# Mutations in a minibinder designed against exodeoxyribonuclease III

The target was exodeoxyribonuclease III from Podarcis lilfordi.

Target sequence: MSLQLLSWNINGCNIPEKRKKIFHILKKEQLDIICLQETHVTRLHRKVLINKRLGQEFISSDKVKKRGVVIYAKESLSPKFLFKDEHGRILAIEIQYQGEKLLILGIYAPNEGKSEFYKKLQGTMLDHLDYNNIIMMGDMNGVVSTNMDKSQSQNITKDGRLPKTFFEMTDNMDLIDIWRTKTH

Starting minibinder: MRIIVLDLSSPEARAVARSPGRSRTLRFRRDDGSTVEVTQLPLDEDDLALLDDDDPARIWRIRFS

Computed backbone of the complex, before any changes:
């Protein structure tokens, strides 16, 4: 048996036709956990994100039509809210899977101030060190190295790199970036 | 403590998404025998009409075992 997750930066869903299409795609995939970034749905209008066919919803949103993270989780996983920010960038839930609790963390990182962002995230995670497994997914808004993709983009600045605090966080918490482990 | 970080904006993820033709699956096996697979979600023509043409790599299915 496996846990089926999906991560999708949808770049807005306030247009009803787009939102319905997103939900239709998601329903077809028989997913256990769905993390969407950049919902652009304000805190006041968060009800448009409710879709019980996708599961129980958890929402981090801003007062303005920017950012936004939503996690849907199947009720059979006993999902439980843990923490979120107030700007639609951080959202964490607990689930039960194969007799073990897991922390599911959805991220939409900022373009600027990344060091402070990850320092704050690391500080919050210190209250949650009793998880054997943490799944962090989403848009980290940066590159790990100056690789081929960065060299081909004329608009990538040195500020586009992940900050030292990100790597301090991942090292201290034994977090593994699966995309990097294949190169060795 | 076993922890998985899925940075789906990474250059490696974007390179997989730009590959023509077929979905690619990247597999990672952890020391405890669990596995993580990441695959770009295949979409039909109607579904693709909702996506930004400039960033097709934004939908990722993850299988954790």
């Amino acid at each position: 048996m496996s846990l089926q997750l999906l991560s999708w930066n949808i770049n807005g869903c306030n247009i009803p036709e787009k939102r319905k299409k997103i939900f239709h795609i998601l329903k077809k995939e028989q997913l256990d956990i769905i993390c969407l970034q950049e919902t652009h749905v304000t805190r006041l209008h968060r009800k448009v994100l409710i879709n019980k066919r996708l599961g129980q919803e958890f929402i981090s949103s801003d007062k303005v039509k920017k950012r936004g993270v939503v996690i849907y989780a199947k009720e059979s996983l006993s999902p439980k809210f843990l923490f979120k920010d107030e700007h639609g960038r951080i959202l964490a839930i607990e689930i039960q899977y194969q007799g073990e609790k897991l922390l599911i963390l959805g991220i939409y990182a900022p373009n600027e101030g990344k060091s402070e962002f990850y320092k704050k995230l690391q500080g919050t995670m210190l209250d949650h060190l009793d998880y054997n497994n943490i799944i962090m997914m989403g848009d980290m808004n940066g590159v790990v190295s100056t690789n081929m993709d960065k060299s081909q983009s004329q608009n990538i600045t040195k500020d586009g790199r992940l900050p030292k605090t990100f790597f301090e966080m991942t090292d201290n918490m034994d977090l593994i970036d699966i995309w990097r482990t294949k190169t060795h | 403590m076993r922890i998985i970080v899925l940075d789906l904006s990474s250059p490696e993820a974007r390179a997989v998404a730009r590959s023509p033709g077929r979905s690619r699956t990247l597999r990672f096996r952890r020391d405890d025998g669990s596995t993580v697979e990441v695959t770009q979600l295949p979409l039909d023509e109607d579904d693709l009409a909702l996506l930004d043409d400039d960033d097709p790599a934004r939908i990722w299915r993850i299988r954790f075992s």

All structures, and every gain, loss or lack of change described here, were computed rather than measured.

Trial 1. The starting design, the first reference, was mutated from R to F at position 58, in strand 4, where R58 formed a backbone hydrogen bond with target N9. The modelled interface improved greatly, and the mutant became the reference. The binder shifted, F58 paired with the backbone of target S7, and binder L6 reached target I135. The new strand alignment may explain the gain, since the ring itself made no evident contact.

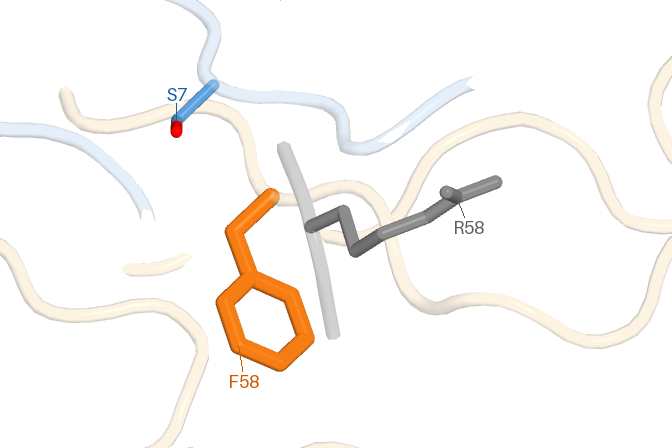
R to F at position 58 near target S7, with the old binder laid onto the new pose, the old side chain gray, the new one orange and target residues blue. In every panel, a dashed line is a polar contact in that particular model; the text goes by what most predictions agree on, which may be fewer bonds.

Trial 2. L to F at position 6 was combined with D to S at position 47. In strand 1, L6 packed against target I135 and M137 and bonded to the backbone of M136 and G138; in helix 2, D47 touched target I25 and formed a salt bridge with K28. The modelled interaction became much weaker. F6 lost the leucine's contacts, S47 lost the salt bridge, and nearby backbone bonds to target I176 disappeared. The bulky ring may have disrupted strand pairing, although its effect was not isolated.

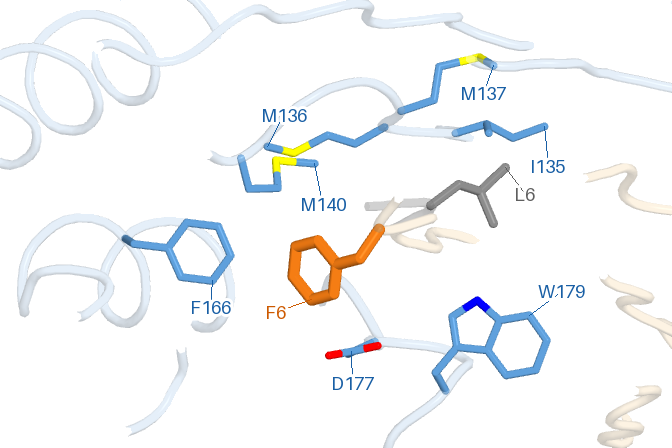
L to F at position 6, with target residues including I135, M136, M137, M140 and W179.

Trial 3. The mutations were L to I at position 8 and F to Y at position 28. Loop residue L8 touched target S7, W8, N9 and G138, while F28, in strand 2, lay against target I176 and I178. The pair came out ahead in the prediction and joined the reference. I8 kept the backbone bond to target G138 and touched S7, N9 and D139; Y28 retained the phenylalanine's partners. These small differences did not explain the gain.

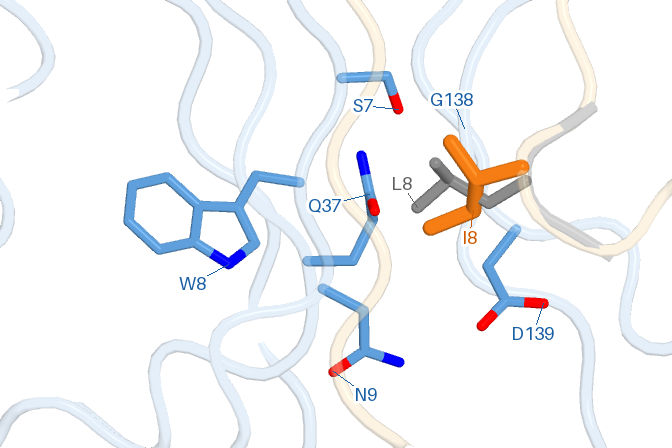
L to I at position 8, with target S7, W8, N9, Q37, G138 and D139.

Trial 4. M to R at position 1 accompanied D to N at position 55, both in loops. M1 rested on target L129, I134 and M173, whereas D55 only grazed target W8 and N9. The modelled interface was essentially unchanged, and the reference stood. R1 kept only target L129, while N55 hydrogen-bonded to the backbone of target N9. Lost hydrophobic packing and the new bond may have offset each other.

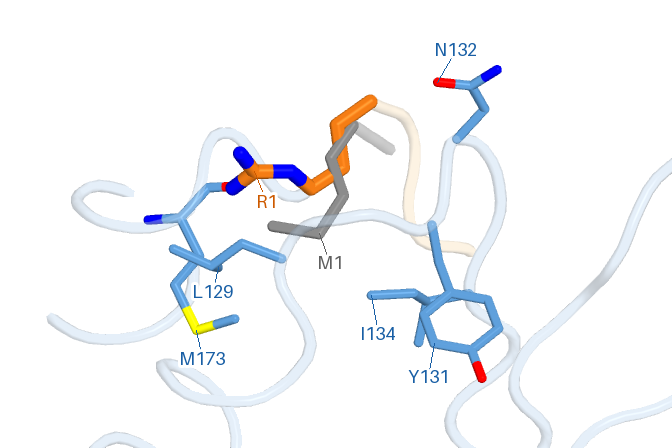
M to R at position 1, with target L129, Y131, N132, I134 and M173.

Trial 5. L to M at position 6 was tested with S to K at position 9. L6 sat against target I135 and M137, and loop residue S9 hydrogen-bonded to the backbone of target N141 and G142. The modelled interface deteriorated. M6 preserved the strand pairing but lost target I135, and K9 traded the serine's bonds for a salt bridge with target D139. The new charge pair apparently did not compensate for these close-fitting contacts.

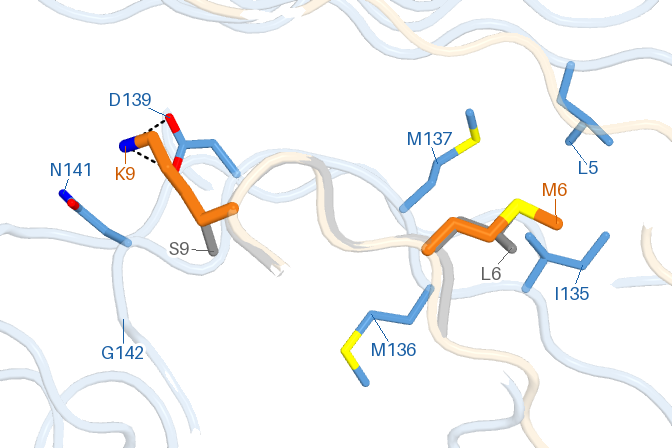
L to M at position 6 and S to K at position 9, with target residues including I135, M137, D139, N141 and G142.

Trial 6. The sole mutation was V to S at position 38, a strand 3 residue that packed against target I178. The modelled interaction got weaker. S38 still touched target I178 and added a hydrogen bond to W179. A small polar side chain probably covered the isoleucine less well, and serine also favors strands less than valine does.

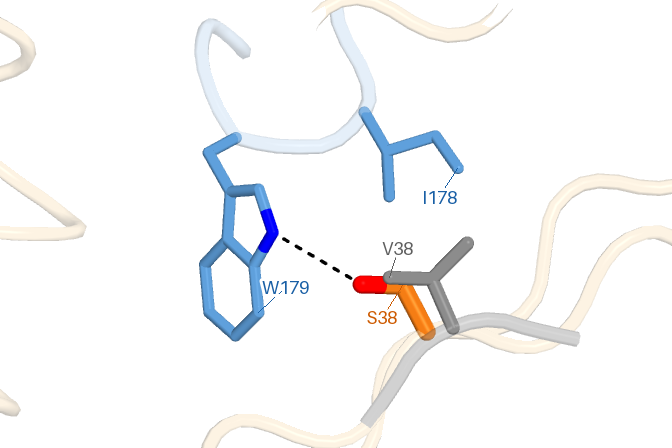
V to S at position 38, with target I178 and W179.

Trial 7. Two loop mutations were combined, I to E at position 8 and A to E at position 57. I8 contacted target S7, N9 and D139 and bonded to the G138 backbone; A57 touched target W8. The design fell far behind in the prediction. The binder moved, E8 lost the isoleucine's contacts and lay near target D139, and E57 found no lasting partner. Repulsion between the acids and lost nonpolar packing were both plausible causes.

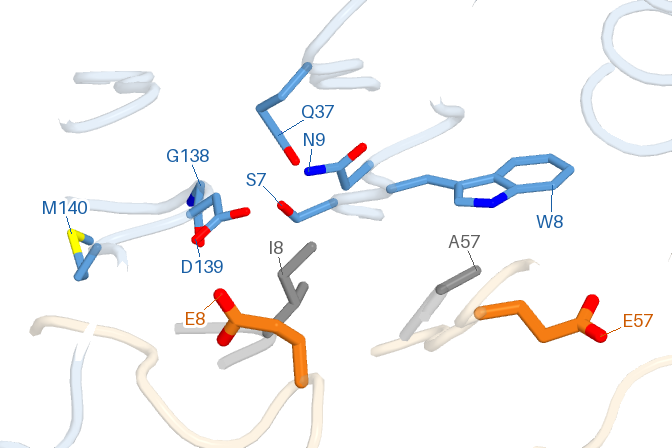
I to E at position 8 and A to E at position 57, with target residues including S7, W8, N9, G138 and D139.

Trial 8. This trial introduced L to V at position 26, in strand 2, where the leucine touched target I178, W179 and K182. The modelled interaction stayed about the same, so the mutation was not kept. V26 lost target K182 but retained the two hydrophobic partners, suggesting that the extra reach contributed little.

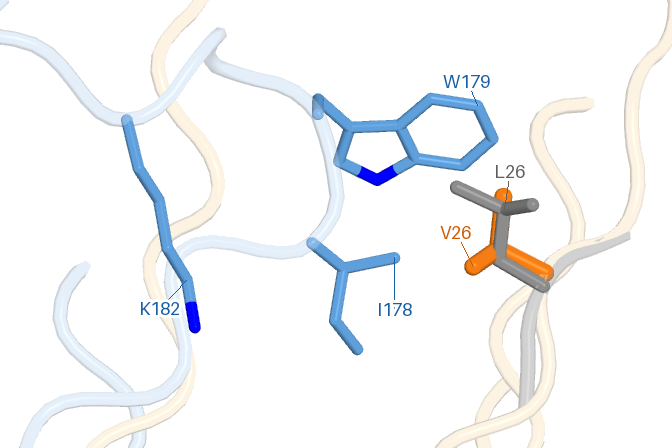
L to V at position 26, with target I178, W179 and K182.

Trial 9. R to V at position 24 was paired with W to F at position 60. R24, in strand 2, and W60, in strand 4, both leaned on target W179, and W60 also bonded to the backbone of target L5. The modelled interaction got stronger, and both mutations entered the reference. V24 still touched target W179, while F60 left it but kept the backbone bond. Binder I3, I4 and I8 gained contacts with target T170, I135 and W8, respectively. Smaller side chains around the target tryptophan may have let the binder settle more closely, but neither mutation was tested alone.

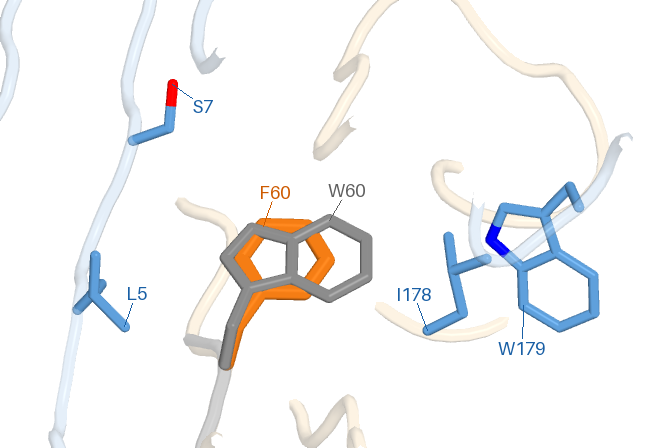
W to F at position 60, with target L5, S7, I178 and W179.

Trial 10. The mutations were D to E at position 7 and F to W at position 58. Although near the acidic target D139, D7 in strand 1 bonded to the backbone of target M140 and formed a salt bridge with R180; F58 paired with target S7. The modelled interface deteriorated sharply. W58 kept its backbone bond, but E7 gave up the aspartate's partners for target S7 and G138. The longer acid probably fitted this polar site poorly, though the larger ring may also have contributed.

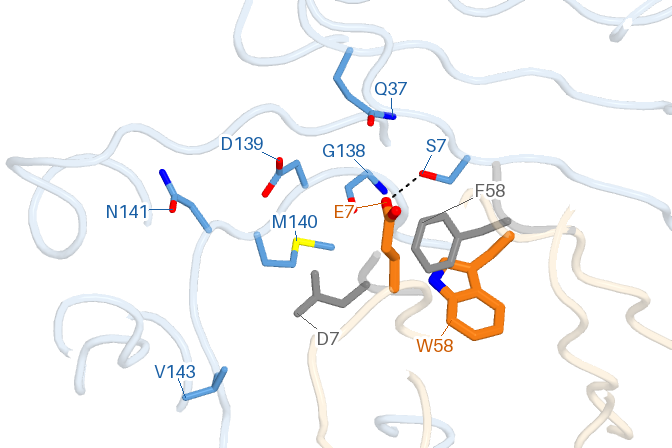
D to E at position 7 and F to W at position 58, with target residues including S7, G138, D139 and M140.

Trial 11. Y to K at position 28 came with V to A at position 38. Y28 packed against target I176 and T181 and hydrogen-bonded to the D177 backbone, while V38 touched target I178. This pair came out far behind in the prediction. K28 of the binder only brushed target I176, whereas A38 touched target I178 and W179. Losing the ring was a likely cause, and shrinking position 38 may have added to it, as in trial 6.

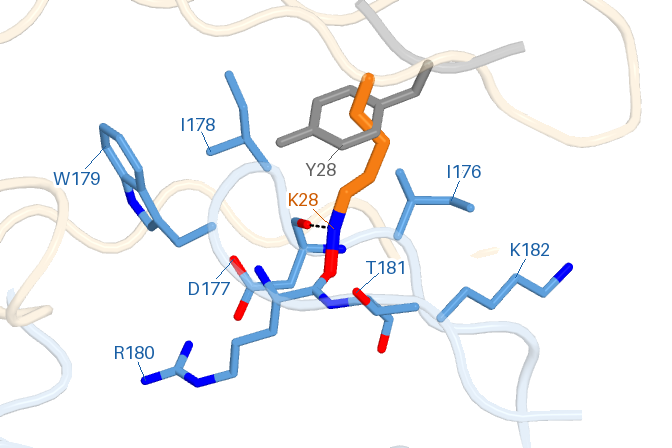
Y to K at position 28, with the old binder laid onto the new pose and target residues including I176, D177 and T181.

Trial 12. I to V at position 4 was combined with D to H at position 55. I4, in strand 1, paired with the backbone of target I134 and M136 and packed against I135 and I176; D55 had a backbone hydrogen bond with target W8. The modelled interaction weakened. All these bonds survived, and H55 added contacts with target N9 and N11, but V4 reached neither target I135 nor I176. Valine may have been too short, although the histidine could not be ruled out.

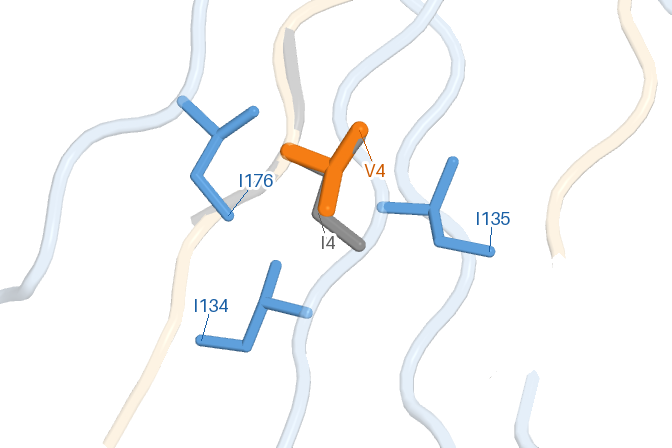
I to V at position 4, with target I134, I135 and I176.

Trial 13. L to Y at position 51 was tested together with D to H at position 55. Loop residue L51 touched target W8 and I25, and D55 bonded to W8. A large deterioration of the modelled interface followed. Y51 lost target I25, and H55 exchanged its bond to target W8 for one to N11. The two rings may have displaced the loop, as binder L50 also lost its bond to target K21.

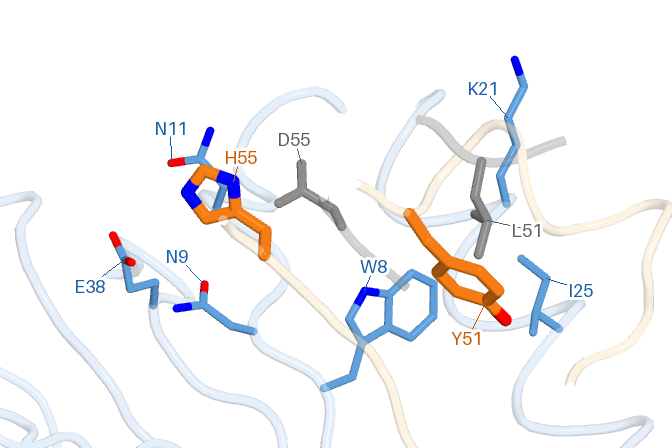
D to H at position 55 and L to Y at position 51, with target residues including W8, N9, N11 and I25.

Trial 14. The binder received L to P at position 43 and R to D at position 61. Loop residue L43 touched target I25 and E29, and R61, in strand 4, hydrogen-bonded to target Q4. The design finished about level in the prediction and was not adopted. P43 made no persistent contact, while D61 bonded to target S2 instead. The leucine's packing thus seemed dispensable, and position 61 appeared able to switch polar partners.

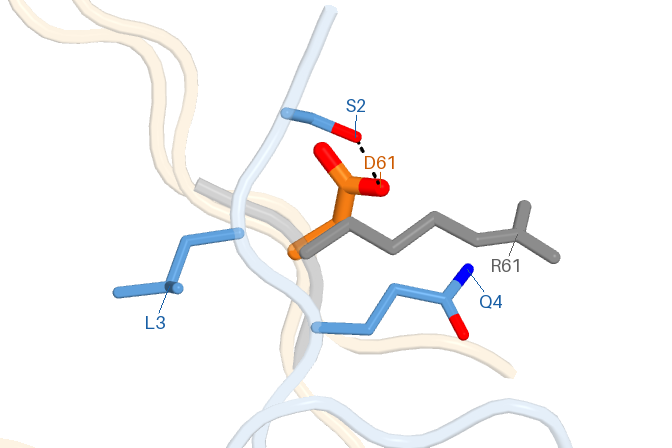
R to D at position 61, with target S2, L3 and Q4.

Trial 15. Strand 1 was mutated from R to E at position 2 and from L to I at position 6. R2 paired with the backbone of target N132 and I134 and touched I176; L6 packed against target I135 and M137. The modelled interaction got far weaker. Both positions kept their backbone bonds, but E2 lost target I176 and I6 lost target I135. Every replacement of L6 had lost that contact, suggesting that leucine's shape mattered, though each came with a second mutation.

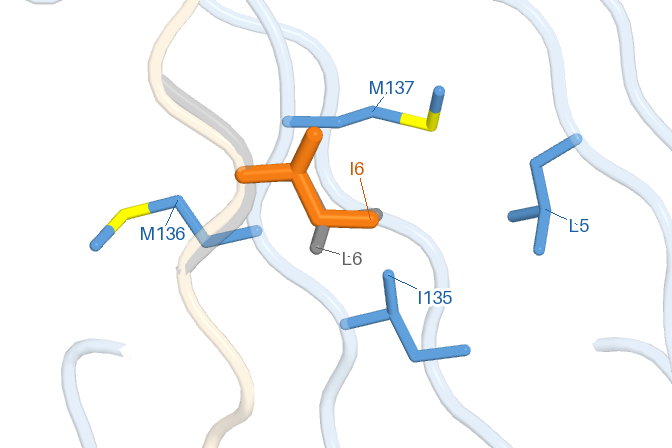
L to I at position 6, with target L5, I135, M136 and M137.

Trial 16. M to E at position 1 accompanied A to L at position 57. M1 lay on target L129, I134 and M173, and A57 on target L6 and W8. The prediction placed the mutant far behind. L57 kept the alanine's partners, while E1 left the hydrophobic patch for target D174 and I176. Since R1 had been tolerated in trial 4 despite reduced packing, repulsion from target D174 or the extra bulk at position 57 seemed the likelier cause.

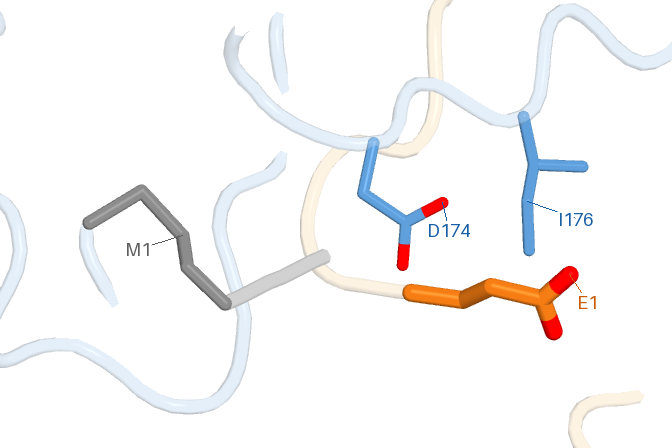
M to E at position 1, with the old binder laid onto the new pose and target D174 and I176.

Trial 17. The mutations were E to W at position 12 and R to Y at position 61. E12, in helix 1, rested against target W179, and R61 hydrogen-bonded to target Q4. The modelled interface deteriorated. W12 touched target K182 instead, Y61 contacted target Q4 without the bond, and binder D7 lost its salt bridge with target R180. The added rings apparently did not make up for the lost polar interactions.

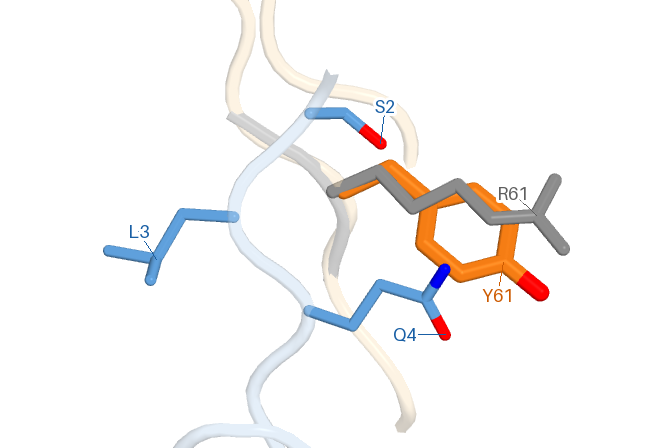
R to Y at position 61, with target S2, L3 and Q4.

Trial 18. I to E at position 59 was made alone, at a strand 4 site that packed against target L6 and E29. The modelled interaction became weaker. E59 made only glancing contact with target L5, L6 and L31. A carboxylate was probably ill-suited to these leucines and the nearby acidic target E29.

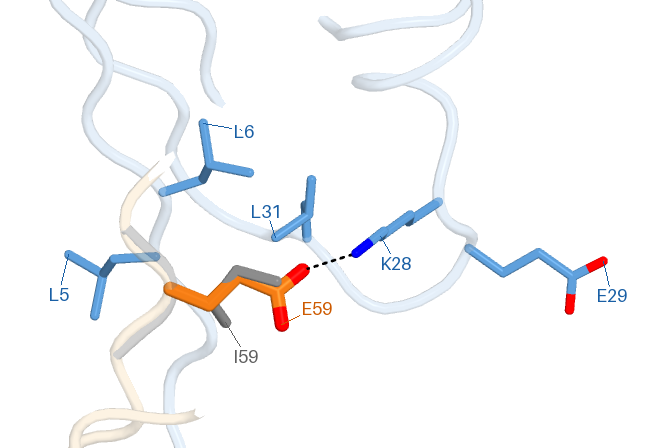
I to E at position 59, with target L5, L6, K28, E29 and L31.

The best design was that of trial 9, which came out far ahead of the start and had a confidently predicted interface. It carried L to I at position 8, R to V at position 24, F to Y at position 28, R to F at position 58 and W to F at position 60.

Final minibinder: MRIIVLDISSPEARAVARSPGRSVTLRYRRDDGSTVEVTQLPLDEDDLALLDDDDPAFIFRIRFS

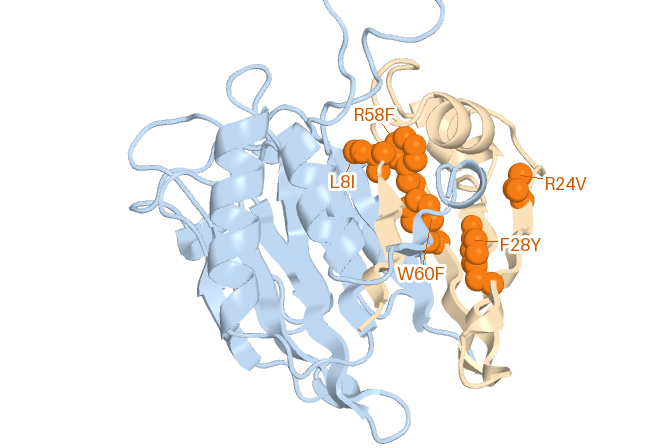
The final complex, with the target pale blue, the binder pale orange and side chains that differ from the start as orange spheres.

Overall, the predictions favored a binder that paired strand 1 with the target backbone along N132 to G138 and D174 to I176, and strand 4 with target L3 to S7. They favored hydrophobic side chains of closely matched shape: binder I4 and L6 against target I135, I8 near target W8, V38 on target I178, L51 on target I25 and I59 on target L6. An aromatic ring suited position 28 beside target I176, phenylalanine suited positions 58 and 60, and valine suited position 24 beside target W179. The short polar residues D7 and S9 suited the target's M140 to G142 loop, with D7 also reaching target R180. Positions 26 and 43 appeared tolerant.

The predictions disfavored glutamate at binder positions 1, 8 and 59, near target D174, D139 and E29, along with smaller side chains at positions 4 and 38, replacement of L6, and bulky rings at positions 12, 51 and 55. Only the losses from serine at position 38 and glutamate at position 59 were isolated; the others were inferred from paired mutations.